# Substitutions in a minibinder against a Corynebacterium IrrE-like protein

The target is an IrrE N-terminal-like domain-containing protein from Corynebacterium.

Target sequence: MKGFYHHPSRTISLRNNLSERQLRSTLAHELGHAMRGDVPTSGVFAEHIERRADEFAARLLISPIEYRLAESLHDGHIGAIAYELGVTVRLVEVWRDMHDRITA

Starting binder: MVLKEKDGFKITELSAKEMGDSVVYQGKAKKGDKTYLFLASINENAPIRQIIIIMGSNPSSDEEEDKRNFELLSDLIDEFVDEEDAKRKAAQ

This is the structural model for those sequences.
């Protein structure tokens, strides 16, 4: 086992071969599942459940003010923005999708 | 900087962010050469708190030691977050 899991406090242990921003992003995603009581699911709900966990992680780790500053500083370059914010590129994509669809 | 220390653990960072009806605490801890990231959520309307811990360093060769450390750290986080949440509420 590469890590271990502790209930009822929902302890997650991962191997140290991940960057800190990968660890933070993974931890936030898993907290999104834990707070909603998500269970393994198949079919139409599985994609929705994963999307909600990603959206939770993006809201937790990315602030609108910091995002705007990072986007301006890096001319919208997503890799540089993710590095600046200390998150994965995936979460920056999720952030953009949440805000672009709402404002479009 | 050490924000809380117990049983060889040192909590070195803690911040809070409101997320709907919950408050999410983010932090870091260490013990010896072991490093940890954690999140804890508190919701007045939920009977159970969520504490999630990720080891940011290599696991021990002895799984029982890591399990014991996770249990001890989980207890320390629970205690410290209670103290900090009380301070946050008092400041509101």
């Amino acid at each position: 086992m590469k890590g271990f899991y502790h209930h009822p406090s929902r302890t997650i242990s991962l191997r140290n071969n991940l960057s800190e921003r990968q660890l933070r992003s993974t931890l936030a995603h898993e907290l999104g599942h834990a707070m909603r009581g998500d269970v393994p699911t198949s079919g139409v709900f599985a994609e929705h459940i994963e999307r909600r966990a990603d959206e939770f992680a993006a809201r937790l780790l990315i602030s609108p003010i910091e995002y705007r500053l990072a986007e301006s500083l890096h001319d919208g370059h997503i890799g540089a923005i993710a590095y600046e914010l200390g998150v994965t590129v995936r979460l920056v994509e999720v952030w953009r999708d949440m805000h672009d669809r709402i404002t479009a | 900087m050490v924000l809380k220390e117990k049983d060889g653990f040192k909590i070195t960072e803690l911040s809070a962010k409101e997320m709907g009806d919950s408050v999410v605490y983010q932090g870091k801890a260490k013990k010896g050469d072991k490093t940890y990231l954690f999140l804890a959520s508190i919701n007045e309307n939920a009977p159970i708190r969520q504490i999630i811990i990720i080891m940011g360093s290599n696991p021990s060769s002895d799984e029982e030691e890591d399990k014991r450390n996770f249990e001890l750290l989980s207890d320390l986080i629970d205690e410290f977050v209670d103290e900090e949440d009380a301070k946050r509420k008092a400041a509101q």

All structures and binding outcomes here are computed predictions, not measurements.

## D66L

Binder D66, on helix 1, has no consistent target partner. What does leucine do here?

Prediction: The variant roughly matches the starting design in silico, so the start remains the current lead. L66 reaches target L14, but the pose shifts and binder I52 loses target I12 and L27. Gains and losses may cancel.

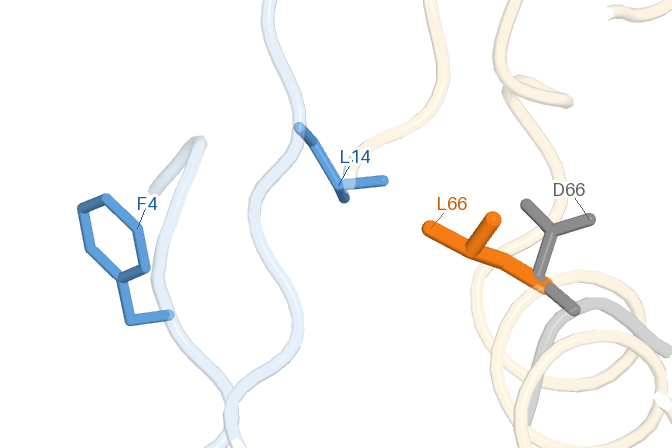
D66L beside target F4 and L14, with the old side chain gray, the new one orange and target residues blue. In every panel, a dashed line is a polar contact in that particular model; a bond that most other predictions lack is treated as absent in the text.

## Q26V+I51L+I54L

On binder strand 5, I54 rests against target L14, L23 and L27, while I51 grazes target S9 through T11. Binder Q26, on strand 3, skims target R24, L60 and L61. How do these three substitutions fare?

Prediction: Together they underperform in silico. L51 gains a backbone hydrogen bond with target R10, but V26 has no lasting contact and L54 loses target L14. Poorer packing may outweigh the new bond.

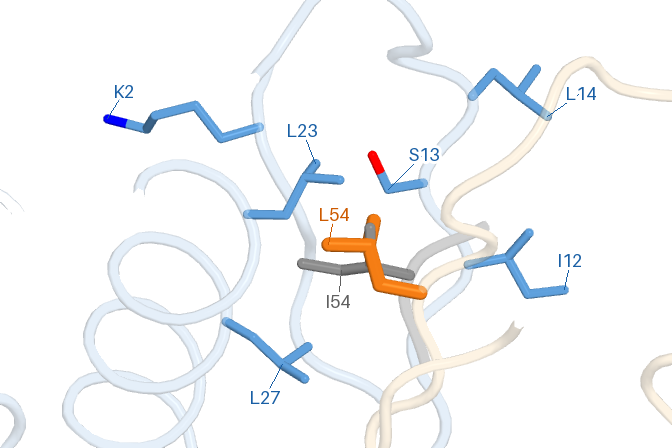
I54L near target L14, L23 and L27.

## M19V

Binder M19, on strand 2, lies against target F56, R59 and L60. What happens with valine?

Prediction: Valine underperforms methionine in silico. It keeps target F56 and L60 but loses R59, and binder I53 loses its backbone bond to target I12. Methionine's reach probably matters.

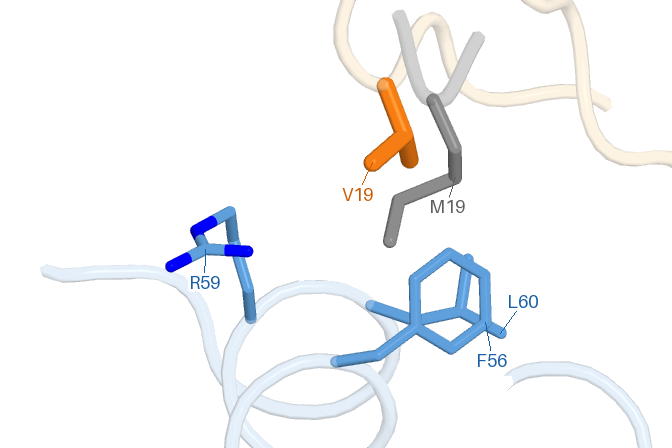
M19V with target F56, R59 and L60.

## S41D

Binder S41, on strand 4, touches target M35. How does aspartate compare?

Prediction: It underperforms badly in silico, with no reliable pose. Burying a charge against a nonpolar surface is the likely cost.

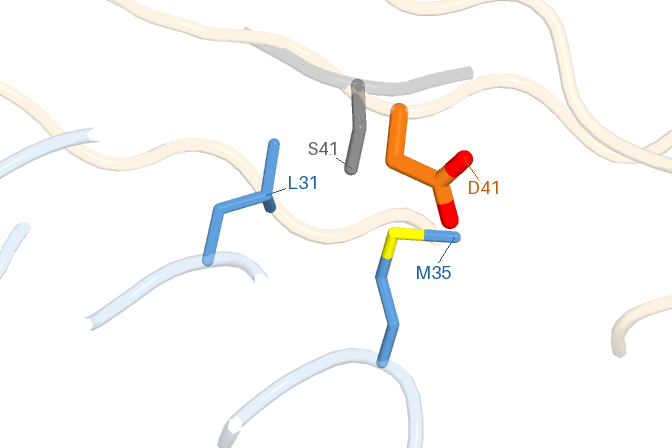
S41D beside target L31 and M35.

## Q26W+L37N+S57G

Binder L37, on strand 4, contacts target L23 and R24. Binder Q26 skims target R24, L60 and L61, and the binder's loop residue S57 brushes target N16. What follows from changing all three?

Prediction: In silico, the variant greatly underperforms the current lead and cannot be placed with confidence. Losing leucine's packing or adding tryptophan's bulk could be responsible.

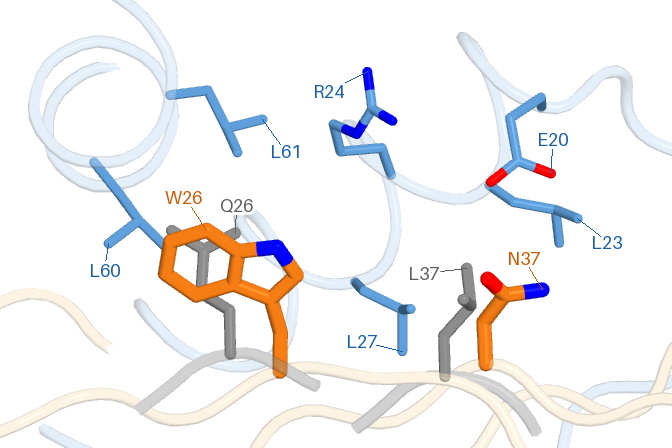
L37N and Q26W near target L23, R24, L60 and L61.

## K67R

Binder K67, on helix 1, makes no regular target contact. Does arginine change anything?

Prediction: The variant ties with the current lead in silico and is not kept. R67 also lacks a partner, which may explain the tie, although the pose moves and strand 5 loses some contacts.

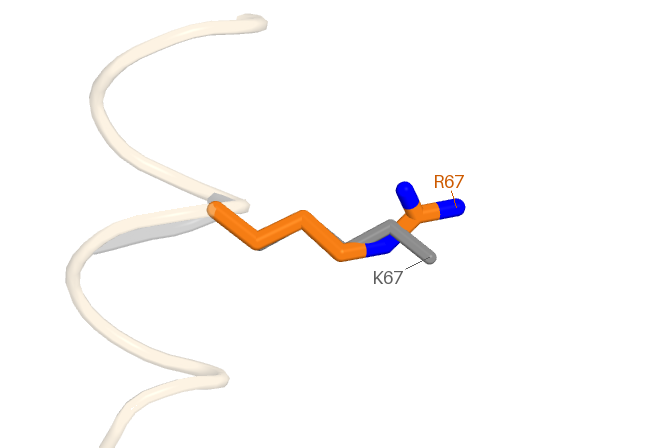
K67R, with the old binder laid onto the new pose.

## L37I

Binder L37 sits against target L23 and R24. How does its isomer perform?

Prediction: Isoleucine underperforms in silico. It trades target R24 for L27, while binder I53 loses its backbone bond to target I12. Branching nearer the backbone may disturb the neighboring strand.

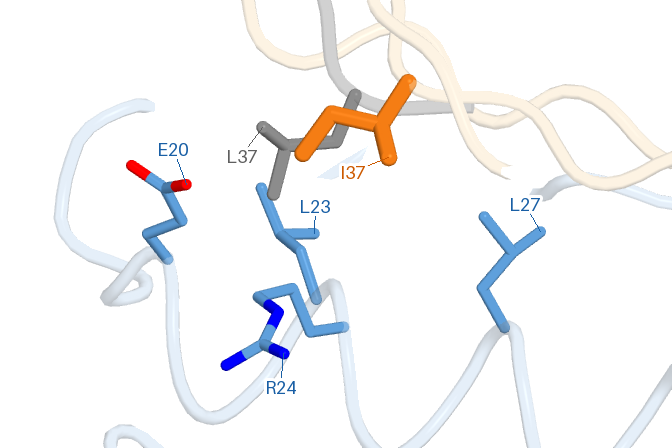
L37I among target E20, L23, R24 and L27.

## F38W+Q50N+I54A

Binder F38, on strand 4, grazes target L27. Binder Q50 meets target A34, and binder I54 covers target L14, L23 and L27. What does resizing all three do?

Prediction: The combination underperforms by a wide margin in silico, and no dependable pose emerges. Alanine plausibly leaves a hydrophobic gap, though the other substitutions may contribute.

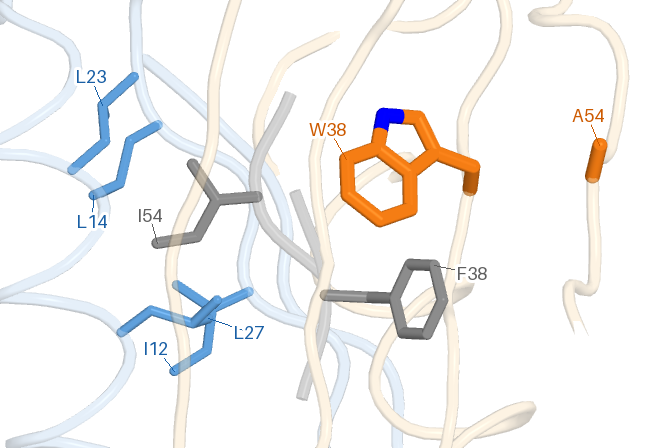
I54A and F38W laid onto the earlier design's pose, near target I12, L14, L23 and L27.

## Q26L+L39A+I53R

Binder L39, on strand 4, contacts target L27, A28, L31 and L60. Binder I53 pairs its backbone with target I12, and binder Q26 skims target R24, L60 and L61. Where does this combination land?

Prediction: It far outperforms the start in silico and becomes the current lead. In a shifted pose, L26 settles against target L60 and A39 only brushes target L31. R53 hydrogen-bonds along the target strand, to S9, R10, T11 and I12. The smaller alanine may let the sheet reseat, but no substitution can take sole credit.

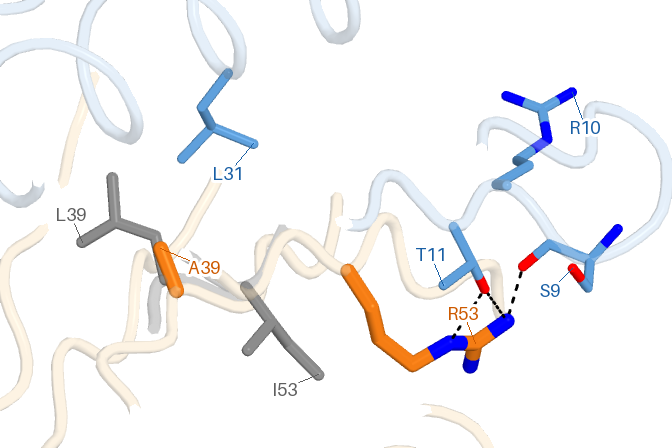
I53R and L39A near target S9, R10, T11 and L31, with the old binder laid onto the new pose.

## K17E+V24Y+N58D

Binder K17, on strand 2, hydrogen-bonds to the backbone of target R59 and touches L60. Binder V24, on strand 3, nestles among target L31, M35 and L60, while binder N58 grazes target N16 through L18. What do two acids and a tyrosine bring?

Prediction: They heavily underperform the current lead in silico, leaving the pose uncertain. Glutamate cannot donate lysine's hydrogen bond, and tyrosine may crowd valine's site.

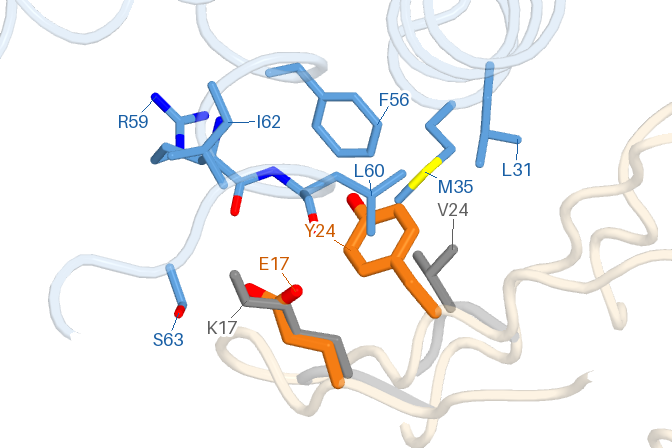
V24Y and K17E laid onto the earlier design's pose, near target L31, M35, R59 and L60.

## V24R

Binder V24 faces target L31, M35 and L60. What if it alone changes, to arginine?

Prediction: This variant underperforms severely in silico. R24 keeps target M35 and L60 but exchanges L31 for F56. Despite new contacts elsewhere, the site appears to prefer a compact, nonpolar side chain.

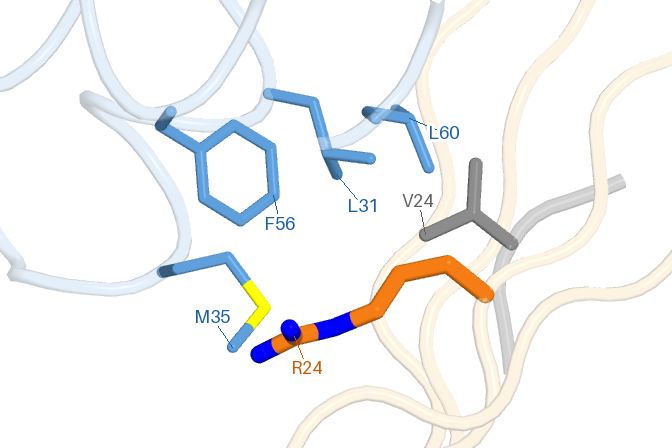
V24R with target L31, M35, F56 and L60.

## P59Y

Binder P59, in a loop, leans on target R15, N16 and N17. How does tyrosine fare?

Prediction: It runs about level in silico, and the current lead stays. Y59 has no persistent contact, but binder R53 and I54 add contacts with target S9 and R10, respectively, perhaps compensating.

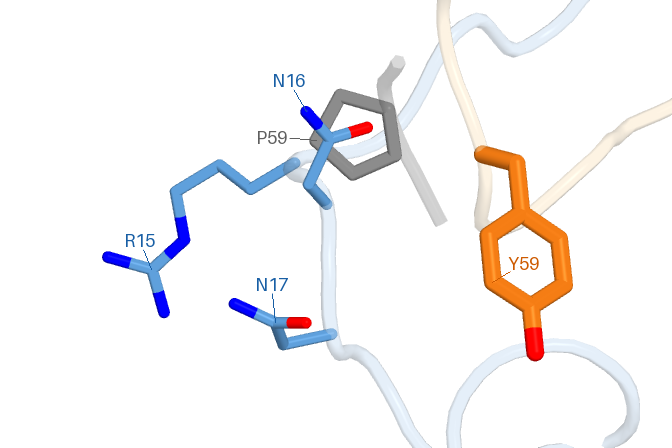
P59Y beside target R15, N16 and N17.

## G56S

Binder G56, on strand 5, lightly touches target L14, L23 and L27. What does adding a small side chain do?

Prediction: Serine outperforms glycine in silico, making this variant the current lead. S56 forms backbone hydrogen bonds with target S13 and R15. The pose shifts: binder I52 and I54 now pair with the target strand, while binder R53 and M55 contact the helix bearing target L27 and L31. Serine, being less flexible, may steady this extended pairing.

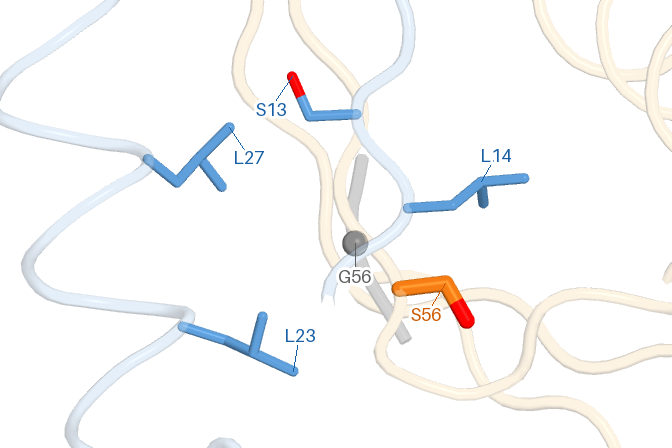
G56S near target S13, L14, L23 and L27.

## R53I

Binder R53 now lies against target T11 and L31. What happens when the original isoleucine returns?

Prediction: The reversion sharply underperforms the current lead in silico. I53 merely grazes target R10, the pose moves, and binder I51 leaves target A34 and M35. Arginine matters in this background, probably through its reach.

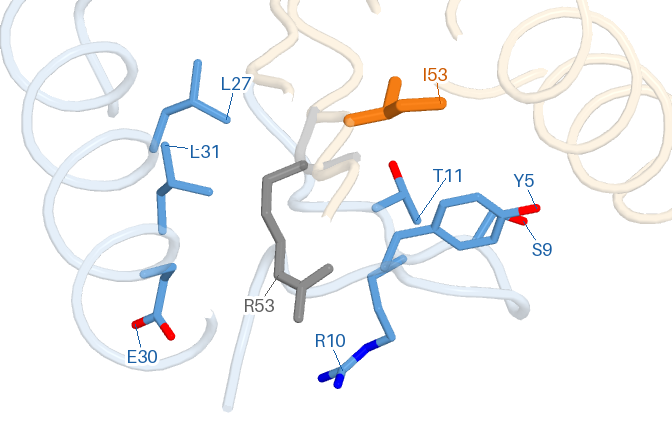
R53I near target R10, T11 and L31.

## R53F+I54Q+S56L

Binder R53 contacts target T11 and L31. Binder I54 touches target I12 and, with binder S56, makes backbone bonds along target T11, S13 and R15. How does this rewritten strand compare?

Prediction: In silico it underperforms by a large margin. The pose changes, F53 and Q54 make only glancing contacts, and L56 meets target E20 and L23. Lost strand pairing is the likely cause.

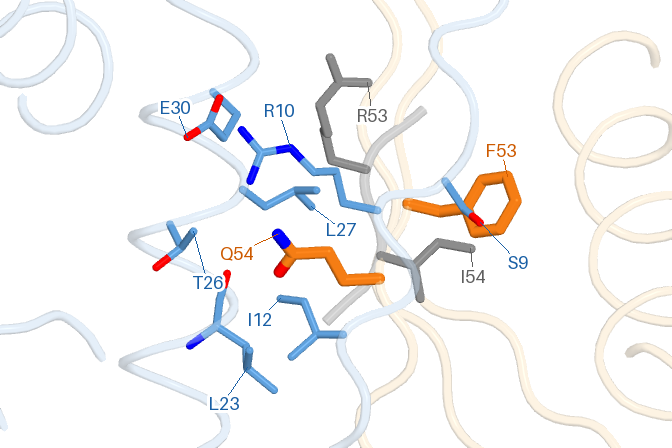
R53F and I54Q near target R10, L23, T26 and L27.

## M19F+I52Q+M55I

Binder M19 covers target F56, R59 and L60. Binder I52 pairs with target S9 and T11 and touches R10, while binder M55 contacts target S13, T26, L27 and E30. What comes of replacing them together?

Prediction: The trio strongly underperforms in silico. F19 keeps methionine's partners, but in a shifted pose Q52 bonds to the backbone of target A34 and I55 scarcely reaches the target. This suggests trouble on strand 5, without isolating either substitution there.

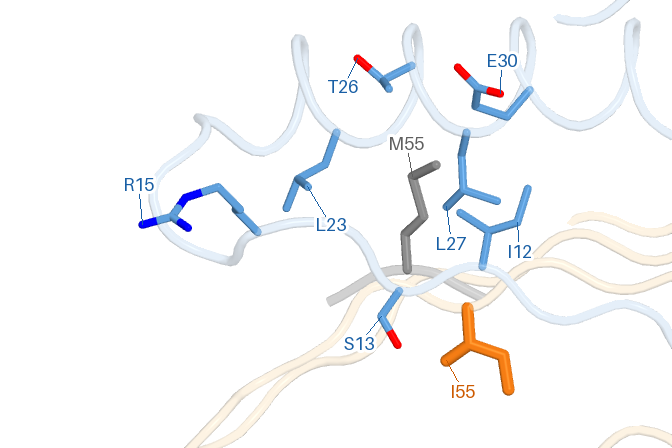
M55I near target S13, T26, L27 and E30.

## Y36I

Binder Y36, on strand 4, rests on target I12. How does a smaller hydrophobic residue do?

Prediction: It underperforms the current lead in silico. I36 finds no stable partner, the pose shifts, and binder A39 loses target L27. The ring's reach may help hold the sheet in place.

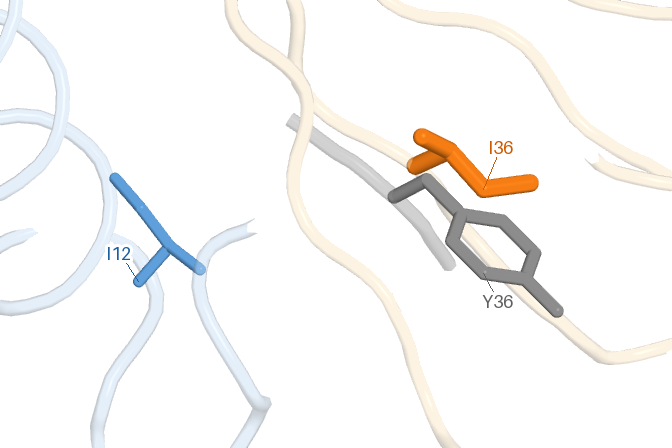
Y36I beside target I12.

## K28E+F38M+K67G

Binder K28, on strand 3, forms a salt bridge with target E20. Binder F38 grazes target L27, and binder K67 has no regular partner. What is the combined effect?

Prediction: The variant underperforms in silico. E28 loses the salt bridge, while M38 and G67 stay as peripheral as their predecessors. Repulsion from target E20 is plausible, though glycine could also loosen the binder's helix.

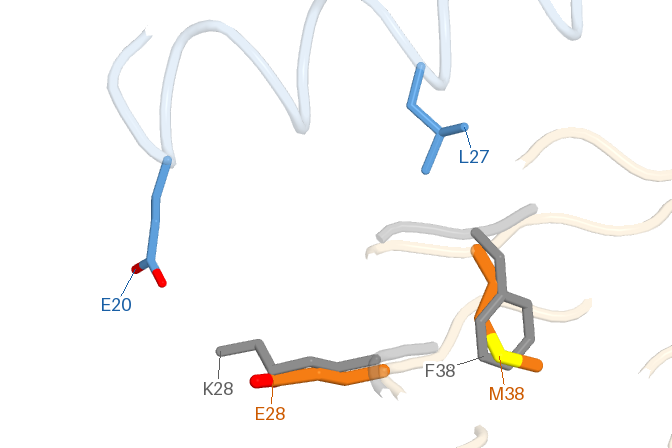
K28E and F38M with target E20 and L27.

## Q26L+L39A+I53R+G56S

The best design overall carries these four substitutions and far outperforms the start in silico, with a confidently predicted interface.

Final binder: MVLKEKDGFKITELSAKEMGDSVVYLGKAKKGDKTYLFAASINENAPIRQIIRIMSSNPSSDEEEDKRNFELLSDLIDEFVDEEDAKRKAAQ

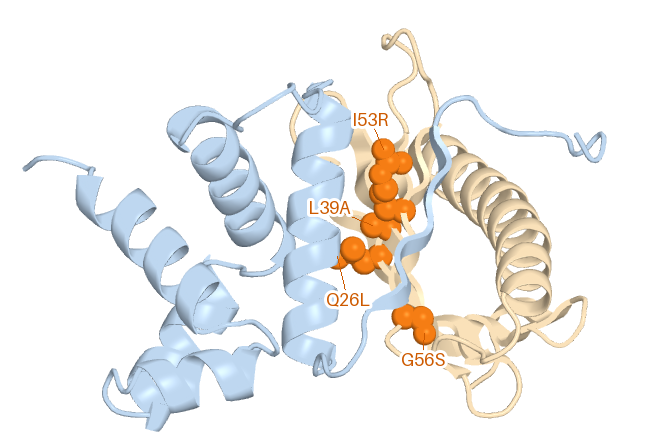
The final complex, with the target pale blue, the binder pale orange and side chains that differ from the start as orange spheres.

What does this target want from a binder? The predictions favor a strand that pairs with target S9 through R15, using the backbones of binder I52, I54 and S56. They prefer serine to glycine at binder position 56 and a long arginine at 53, with I51 and M55 lying against the neighboring target helix.

Around that strand, they favor well-fitted packing: binder methionine at 19, compact valine at 24, tyrosine at 36 and leucine at 37. Binder L26 and A39 are supported only as part of a combination. Polar contacts complete the modelled interface, joining binder K17 to the backbone of target R59, binder K28 to target E20, and binder S74, D75 and D78 to target R10.

The predictions disfavor charge at binder positions 24 and 41, beta-branched replacements at 19, 36, 37 and 53, and combinations that reverse the interface lysines' charges or break the strand pairing.